Designing a minibinder against a bacterial ABC transporter protein

The target was the ATP-binding protein of a bacterial ABC transporter, or possibly one domain of it.

Target sequence: MKIGETPVEPAVVVDDLVVTRGKGKARKEILHGISCELPTGSITGLLGSSGCGKTTLIRTVVGAQRITSGSVRVLGEPAGTPRLRRLVSYTSQNLSIYPDISVADNVTYFARLAGAGSSSVAEAIETVGLDEQRNQLVSTLSGGQASRTSLACALVGKPQLLVLDEPTVGLDPLTRESLWTTFRNLANRGVTLLVSSHVMDEARHCDSVLLMRDGEFLAHEPIAHLQERTRTTNAEDAFLALVKQQDHEEANR

Starting binder sequence: QRREDIIDERLRQYKEFKQMVEENGDGDVDYDELEELFKEFAKQHGIHKSFFPFFFNYFLRFRK

This is the structural model for those sequences.
């Protein structure tokens, strides 16, 4: 950090975030006053069971979820600010790519929306390792190749924050490992990644994990540190240990 | 060539949806509001509602 310059801020700052969803009698509080900071250039794993609030948190980060109270700041700005739209990229669990056109066609579609040229298309395809499949129809790809096509679409415009919602779901172990290698390479180039998963073993690919349960964080730390202090040997057992600890504390209240 | 026509048509559909969203509350919508607007857009244009994830992902990145 140079003397006289603004200190480097976390890429994401969540402060006492409360979110309710639904209308009328169906209204329900989903996030219960949660706080965290995501370091720039890091991979943070957002882990927890389905329905714990992961997607709702992701939506607040990308500016697609009204908040009840608290704040979410992204790259120094309130989440959803127009400047962020070219700096923050999102992939949903649904790949959102067209099966009836090629890899290159899908990436070109996103490049046109982003105002990016053909060199950006070529670079994105190369980054995800799809040069050999560039003219292949998406409908004929393996699940891993389709996932990489979606990732290439997210990379056009060269985002600074990449938010990935369950990007490895349904993939075989070798394909998952290969995809995580790509995520690490992006982080090494300075991209910040927030990657959600319900597969606890994937914590080992992340610089730190946010463990979420019922709209609250149980932990935010490197998985090795959590395993050490819970005296466990894998992420799943570490998570279970925290759940048991929380339940015990609630029973003693 | 044929693929180019498909891309152009899909760009047109997205731009029409984006304009509809922006005319309904200055484009300041959350996921649930966007989904309701998409259901109406899809009905009007003969688009299956299962395409909402496509339009949501595009809208997030490329709204104003």
């Amino acid at each position: 950090m140079k003397i006289g310059e603004t200190p480097v801020e976390p890429a994401v700052v969540v402060d006492d975030l409360v979110v309710t969803r639904g209308k009328g009698k169906a209204r329900k509080e989903i996030l219960h006053g949660i706080s965290c900071e995501l370091p720039t250039g890091s991979i943070t794993g957002l882990l927890g069971s389905s329905g714990c609030g992961k997607t709702t948190l992701i939506r607040t980060v990308v500016g697609a979820q009204r908040i009840t109270s608290g704040s979410v700041r992204v790259l120094g700005e309130p989440a959803g600010t127009p400047r962020l739209r070219r700096l923050v990229s999102y992939t949903s669990q649904n790949l959102s790519i067209y099966p009836d056109i090629s890899v290159a066609d899908n990436v070109t579609y996103f490049a046109r929306l982003a105002g990016a040229g053909s060199s950006s298309v070529a670079e994105a395809i190369e980054t995800v390792g799809l040069d050999e499949q560039r003219n292949q129809l998406v409908s004929t790809l393996s699940g891993g190749q389709a996932s990489r096509t979606s990732l290439a679409c997210a990379l056009v415009g060269k985002p600074q924050l990449l938010v990935l919602d369950e990007p490895t779901v349904g993939l075989d172990p070798l394909t998952r490992e290969s995809l995580w290698t790509t995520f690490r390479n992006l982080a090494n180039r300075g991209v910040t990644l927030l990657v959600s998963s319900h597969v606890m073993d994937e914590a080992r690919h992340c610089d730190s994990v946010l463990l979420m349960r019922d709209g609250e964080f149980l932990a935010h730390e490197p998985i090795a540190h959590l395993q050490e202090r819970t005296r466990t040997t894998n992420a799943e057992d570490a998570f279970l240990a925290l759940v048991k600890q929380q339940d015990h504390e609630e029973a003693n209240r | 060539q044929r693929r180019e026509d498909i891309i152009d048509e899909r760009l047109r559909q997205y731009k029409e949806f984006k304009q509809m969203v922006e005319e309904n509350g200055d484009g300041d919508v959350d996921y649930d509001e966007l989904e309701e607007l998409f259901k109406e857009f899809a009905k009007q244009h003969g688009i299956h509602k299962s395409f909402f994830p496509f339009f949501f992902n595009y809208f997030l990145r490329f709204r104003k």

Every structure, gain, loss and neutral effect described here was a computational estimate rather than a measurement.

1. For binding to the target, F54->Q was predicted to be neutral. In binder helix 3, F54 had rested against target S96, I97 and Y98. Glutamine kept the packing with S96 and Y98 and hydrogen-bonded to the I97 backbone, perhaps an even trade. The starting design remained the template, the best design so far.

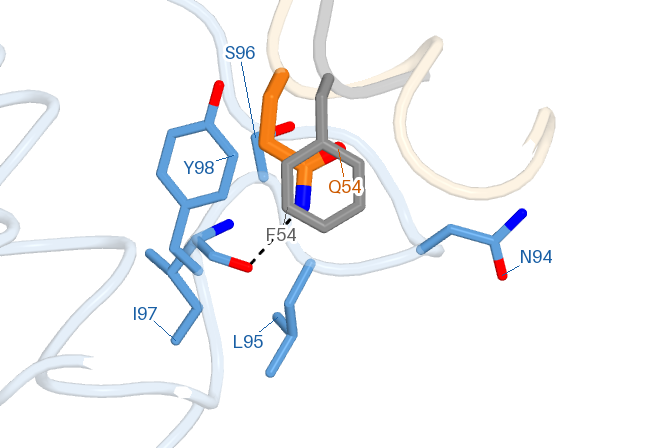
F54->Q beside target S96, I97 and Y98, with the old side chain gray, the new one orange and target residues blue. Here and below, any dashes link polar atoms that lie close in one sampled model; the text follows the consensus of the predictions, so the two can differ.

2. With Y58->A, the complex was expected to form far more readily. The helix 3 tyrosine had pressed against target Y98, Y109 and F110, whereas alanine only grazed Y109, F110 and L113. Binder R10 gained contact with target Y109, while binder R63 lost its hydrogen bonds. The large ring may have crowded this aromatic patch, so its contacts were not necessarily favorable. This candidate became the template.

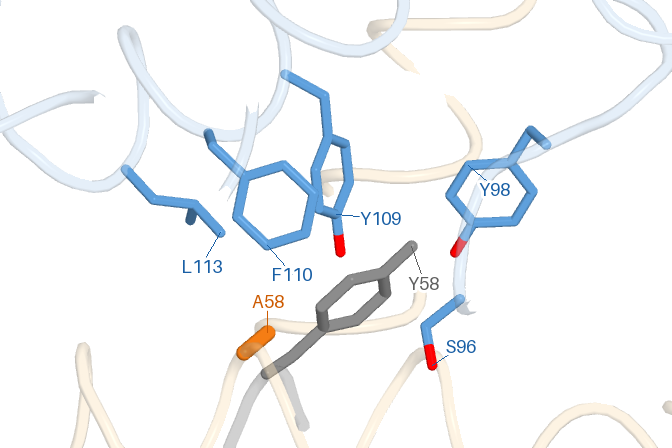
Y58->A among target Y98, Y109, F110 and L113.

3. Introduced into the template, V29->I/D30->N was a neutral change for modelled binding. In the loop after binder helix 1, position 29 stayed at the fringe of the interface. N30 gave up the aspartate's contact with target Q65 but hydrogen-bonded to the backbone of target R66, possibly in compensation. Neither change was kept.

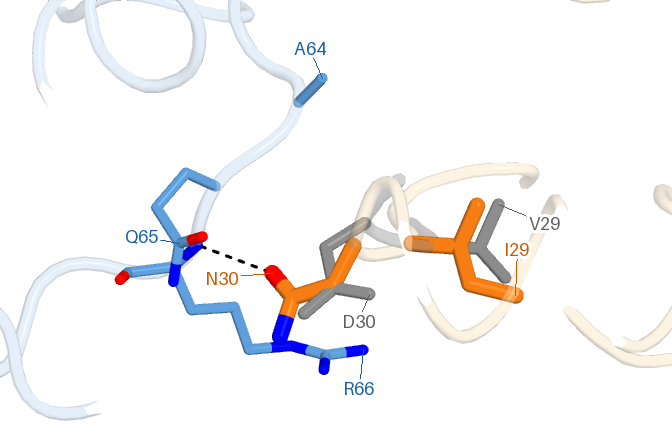
V29->I/D30->N near target A64, Q65 and R66.

4. For predicted binding, R3->K/Y14->F in helix 1 was neutral. Lysine lay against target D105 as arginine had, and phenylalanine preserved the contact with target L113, suggesting that the tyrosine hydroxyl was dispensable. Binder N57 lost its packing against target Y90. The template stood.

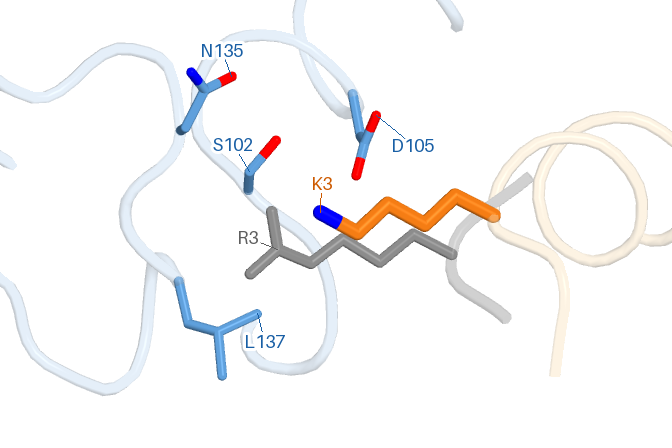
R3->K near target S102, D105, N135 and L137.

5. After F54->L/F62->I in helix 3, the complex was predicted to form about as readily. L54 retained the old contacts and also reached target Y109 and F110. I62, however, only brushed the target, where F62 had nestled against F110, L113 and A114. A gain at one hydrophobic site may have offset a loss at the other, and neither change went forward.

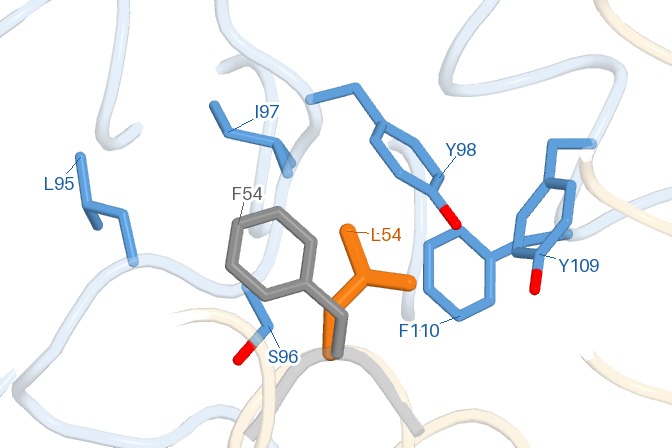
F54->L beside target S96, I97, Y98, Y109 and F110.

6. Introduced alone, R3->K was a neutral change for computed binding. Both side chains are long and positive, and both lay against target D105. As in candidate 4, either seemed to suit this acidic neighbor, and the template kept R3.

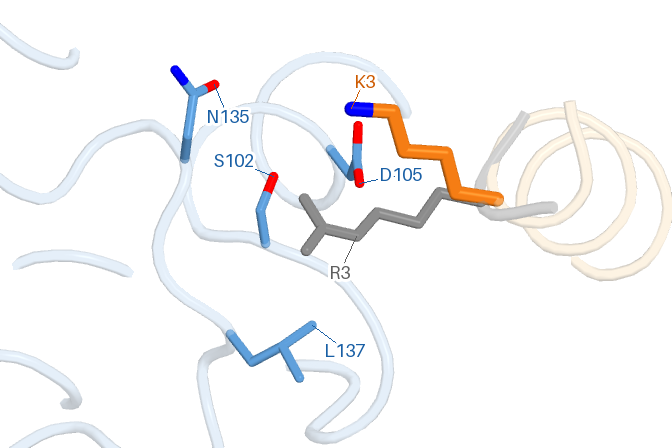
R3->K with target D105 and nearby S102, N135 and L137.

7. For binding to the target, D30->R/P53->S was predicted to be detrimental. Binder loop residue 30 exchanged contact with target Q65 for A64 and brought a positive charge close to target R66. In helix 3, S53 kept the backbone hydrogen bond to target S96 but lost proline's packing against N94. Charge repulsion was a plausible cause, although neither change was tested alone. Both were dropped.

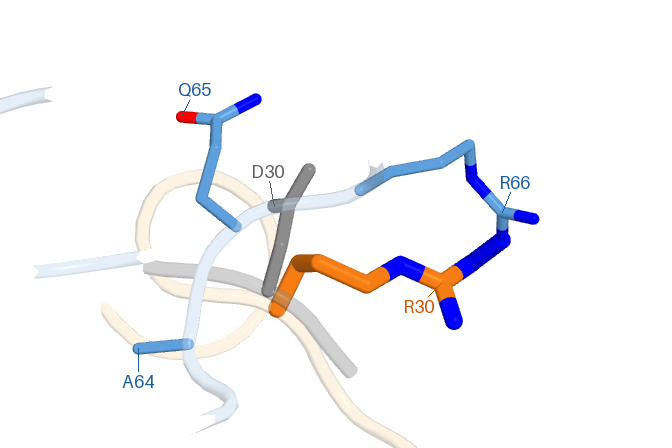
D30->R next to target A64, Q65 and R66.

8. When the binder underwent P53->K, its complex was expected to form about as readily. Proline's contacts with target N94 and S96 gave way to a hydrogen bond with the backbone of target L95. Proline therefore appeared replaceable here, although the template retained it.

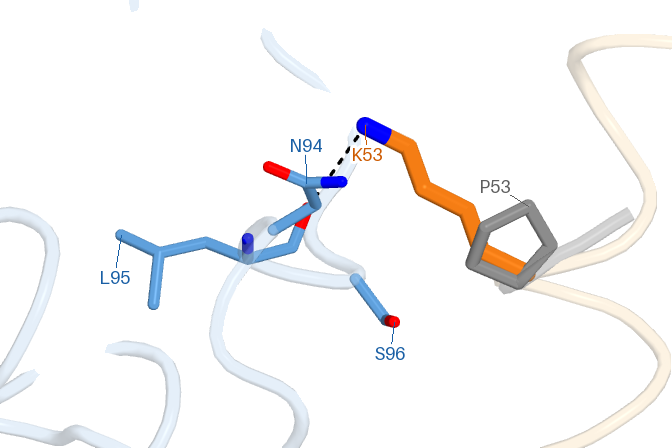
P53->K alongside target N94, L95 and S96.

9. Introduced together, R10->Y/F54->Q was an improvement for predicted binding. In helix 1, Y10 replaced arginine's salt bridge to target D100 with a hydrogen bond, kept the contacts with Y98 and Y109, and added packing against D100 and I101. Binder Q54 preserved phenylalanine's contacts and hydrogen-bonded to the target I97 backbone. A ring with a polar tip plausibly suited the aromatic and acidic surroundings of position 10. Still, F54->Q had been tested alone only with binder Y58 present, so the credit could not be divided. Both changes entered the template.

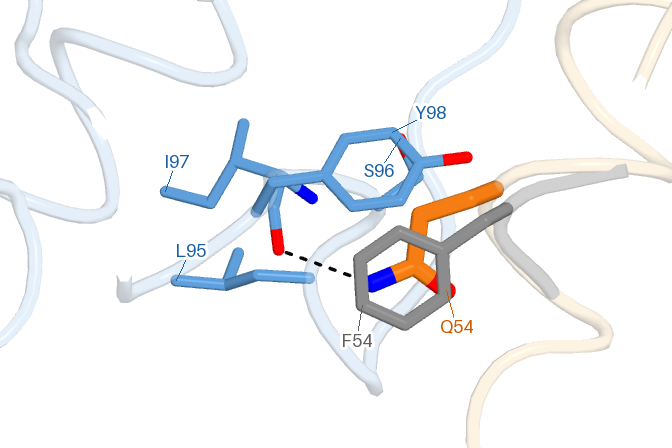
F54->Q against target L95, S96, I97 and Y98.

10. For modelled binding, N57->R in helix 3 was neutral. Asparagine had touched target Y90 and hydrogen-bonded to S96, while the longer arginine bonded to L95, S96 and S150 and reached F110. Meanwhile binder R61 shifted its hydrogen bonds and binder F62 lost contact with target F110, which may have cancelled any benefit. The template kept N57.

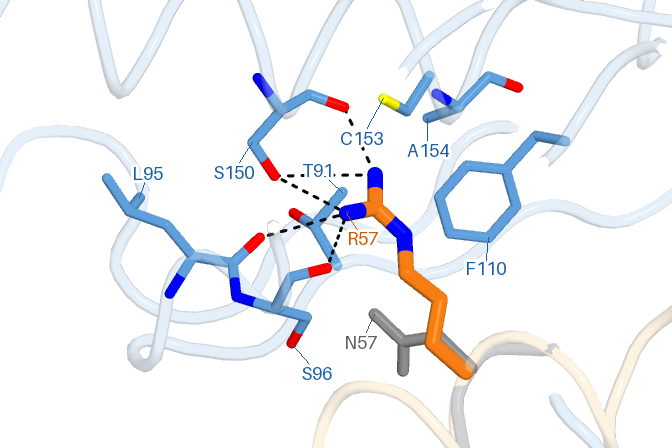
N57->R among target L95, S96, F110 and S150.

11. With E4->D/F55->Y, the complex was predicted to form about as readily. The shorter acid in helix 1 lost the salt bridge to target R112, perhaps tolerably because binder D8 also paired with that arginine. In helix 3, either ring at position 55 merely skimmed target Y98. The template was unchanged.

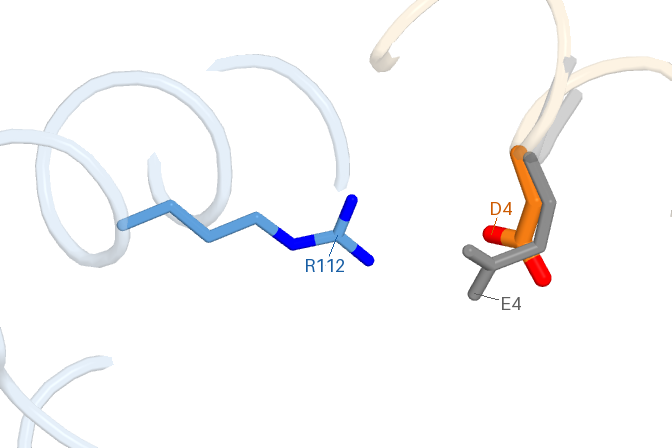
E4->D near target R112.

12. Introduced into the binder's tail, R63->P was a neutral change for computed binding. Proline still lay against target R85 and removed the close approach of like charges. Any relief may have been balanced elsewhere, since contacts shifted in the loop after binder helix 1 and binder F62 lost its packing against target F110. The change was set aside.

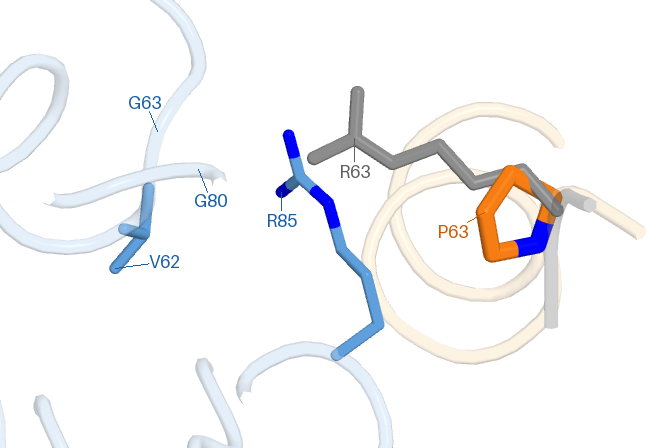
R63->P beside target V62, G63, G80 and R85.

13. For binding to the target, I6->K/E9->R in helix 1 was predicted to be neutral. K6 maintained isoleucine's contact with target I101 and added a salt bridge to D100, which binder R9 scarcely reached. Binder D28 lost its salt bridge to target R66. Exposed ion pairs often yield little because water competes for them, which might have applied here. Neither change was retained.

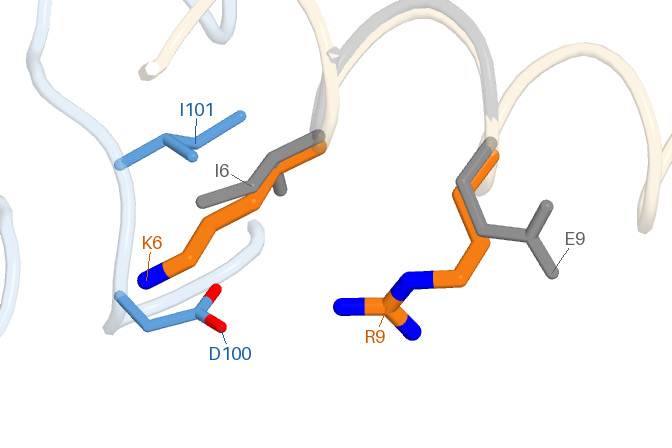
I6->K/E9->R near target D100 and I101.

14. After Y10->F/R63->I, the complex was expected to form less readily. F10 still met target Y98, I101 and Y109 but, lacking the hydroxyl, lost its hydrogen bond and packing with D100. Binder I63 lay against target R85 and R86, and binder E4 and I6 lost their contacts. Since position 63 had tolerated proline, the missing hydroxyl was the likelier cause, though isoleucine could not be cleared. The template stayed as it was.

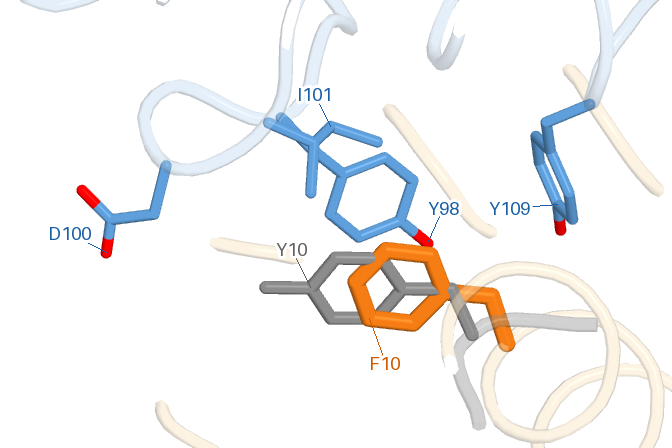
Y10->F among target Y98, D100, I101 and Y109.

15. Introduced into the loop after helix 1, D28->L was a neutral change for predicted binding. Leucine simply leaned on target R66, where aspartate had made a salt bridge and a backbone hydrogen bond. Binder D26 picked up a salt bridge to that arginine and binder D30 bonded to its backbone, so neighboring acids apparently covered the loss. The template kept D28.

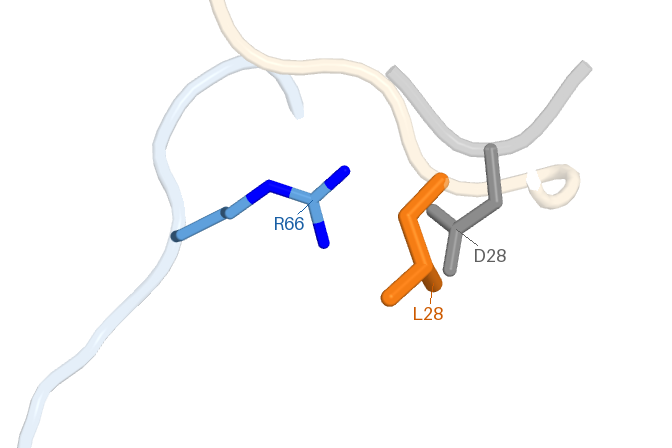
D28->L next to target R66.

16. For modelled binding, E9->R alone was neutral. Neither side chain at this helix 1 position made lasting contact with the target, which probably explained why a charge reversal was tolerated. Binder D28 again lost its salt bridge to target R66, for no evident reason. The change was not adopted.

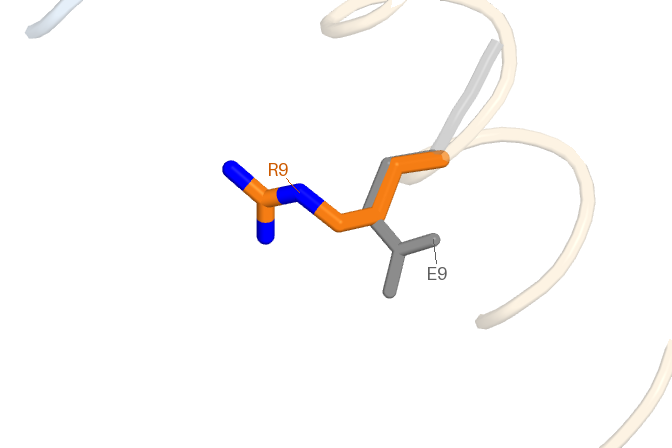
E9->R, with no target residue close enough to be drawn.

17. When the binder underwent Y10->D/N57->H, its complex was predicted to form less readily. D10 still touched target Y98 and Y109 but lost I101 and D100, including the hydrogen bond. Binder H57 kept a hydrogen bond to target S96 and traded Y90 for F110, C153 and A154. A short acid seemed a poor partner for target D100, though histidine may also have contributed. Both changes were discarded.

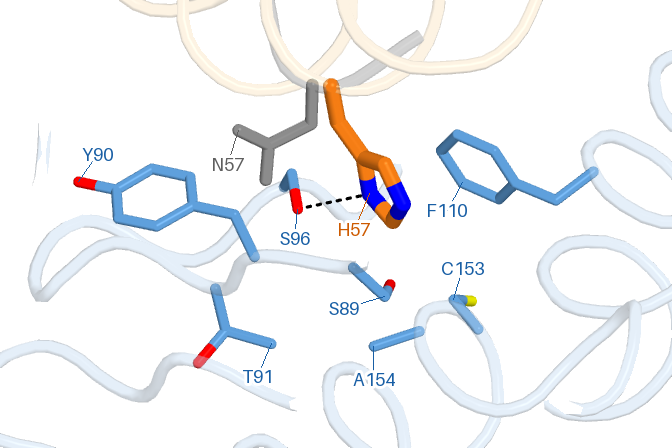
N57->H among target Y90, S96, F110, C153 and A154.

The best design overall was candidate 9, which carried R10->Y/F54->Q/Y58->A. It was predicted to bind far better than the starting design, with a confidently modelled interface.

Final binder sequence: QRREDIIDEYLRQYKEFKQMVEENGDGDVDYDELEELFKEFAKQHGIHKSFFPQFFNAFLRFRK

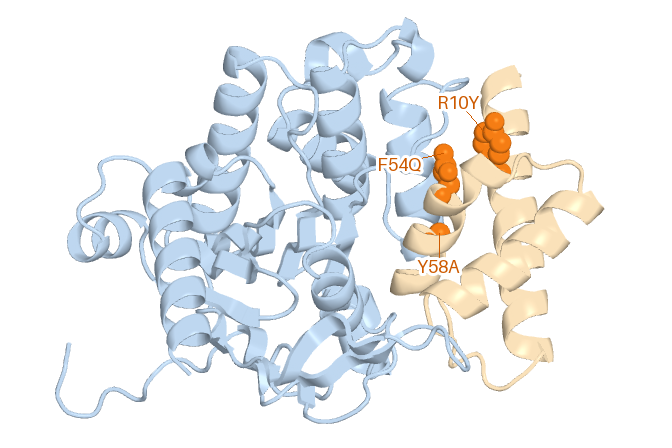
The final complex, with the target pale blue, the binder pale orange and the side chains from R10->Y/F54->Q/Y58->A as orange spheres.

Around target Y98, Y109 and F110, the predictions favored a small side chain at binder position 58, the clearest single lesson. They also favored binder Y10 and Q54 together, which combined packing with hydrogen bonds to target D100 and the I97 backbone.

The rest of the modelled interface drew its hydrophobic packing from binder I7, L11, Y14, F56, L60 and F62, and further hydrogen bonds from binder Y31, N57 and R61. Binder acids at 4, 8, 28, 32 and 33 met target R112, R66 and R21, while a basic residue at binder position 3 met target D105. Several of these positions were never varied, and extra polar contacts alone did not reliably help.

The predictions argued against a bulky tyrosine at binder position 58. Less certainly, because the changes came in pairs, they disfavored phenylalanine or aspartate in place of binder Y10, and a positive charge at binder position 30 beside target R66.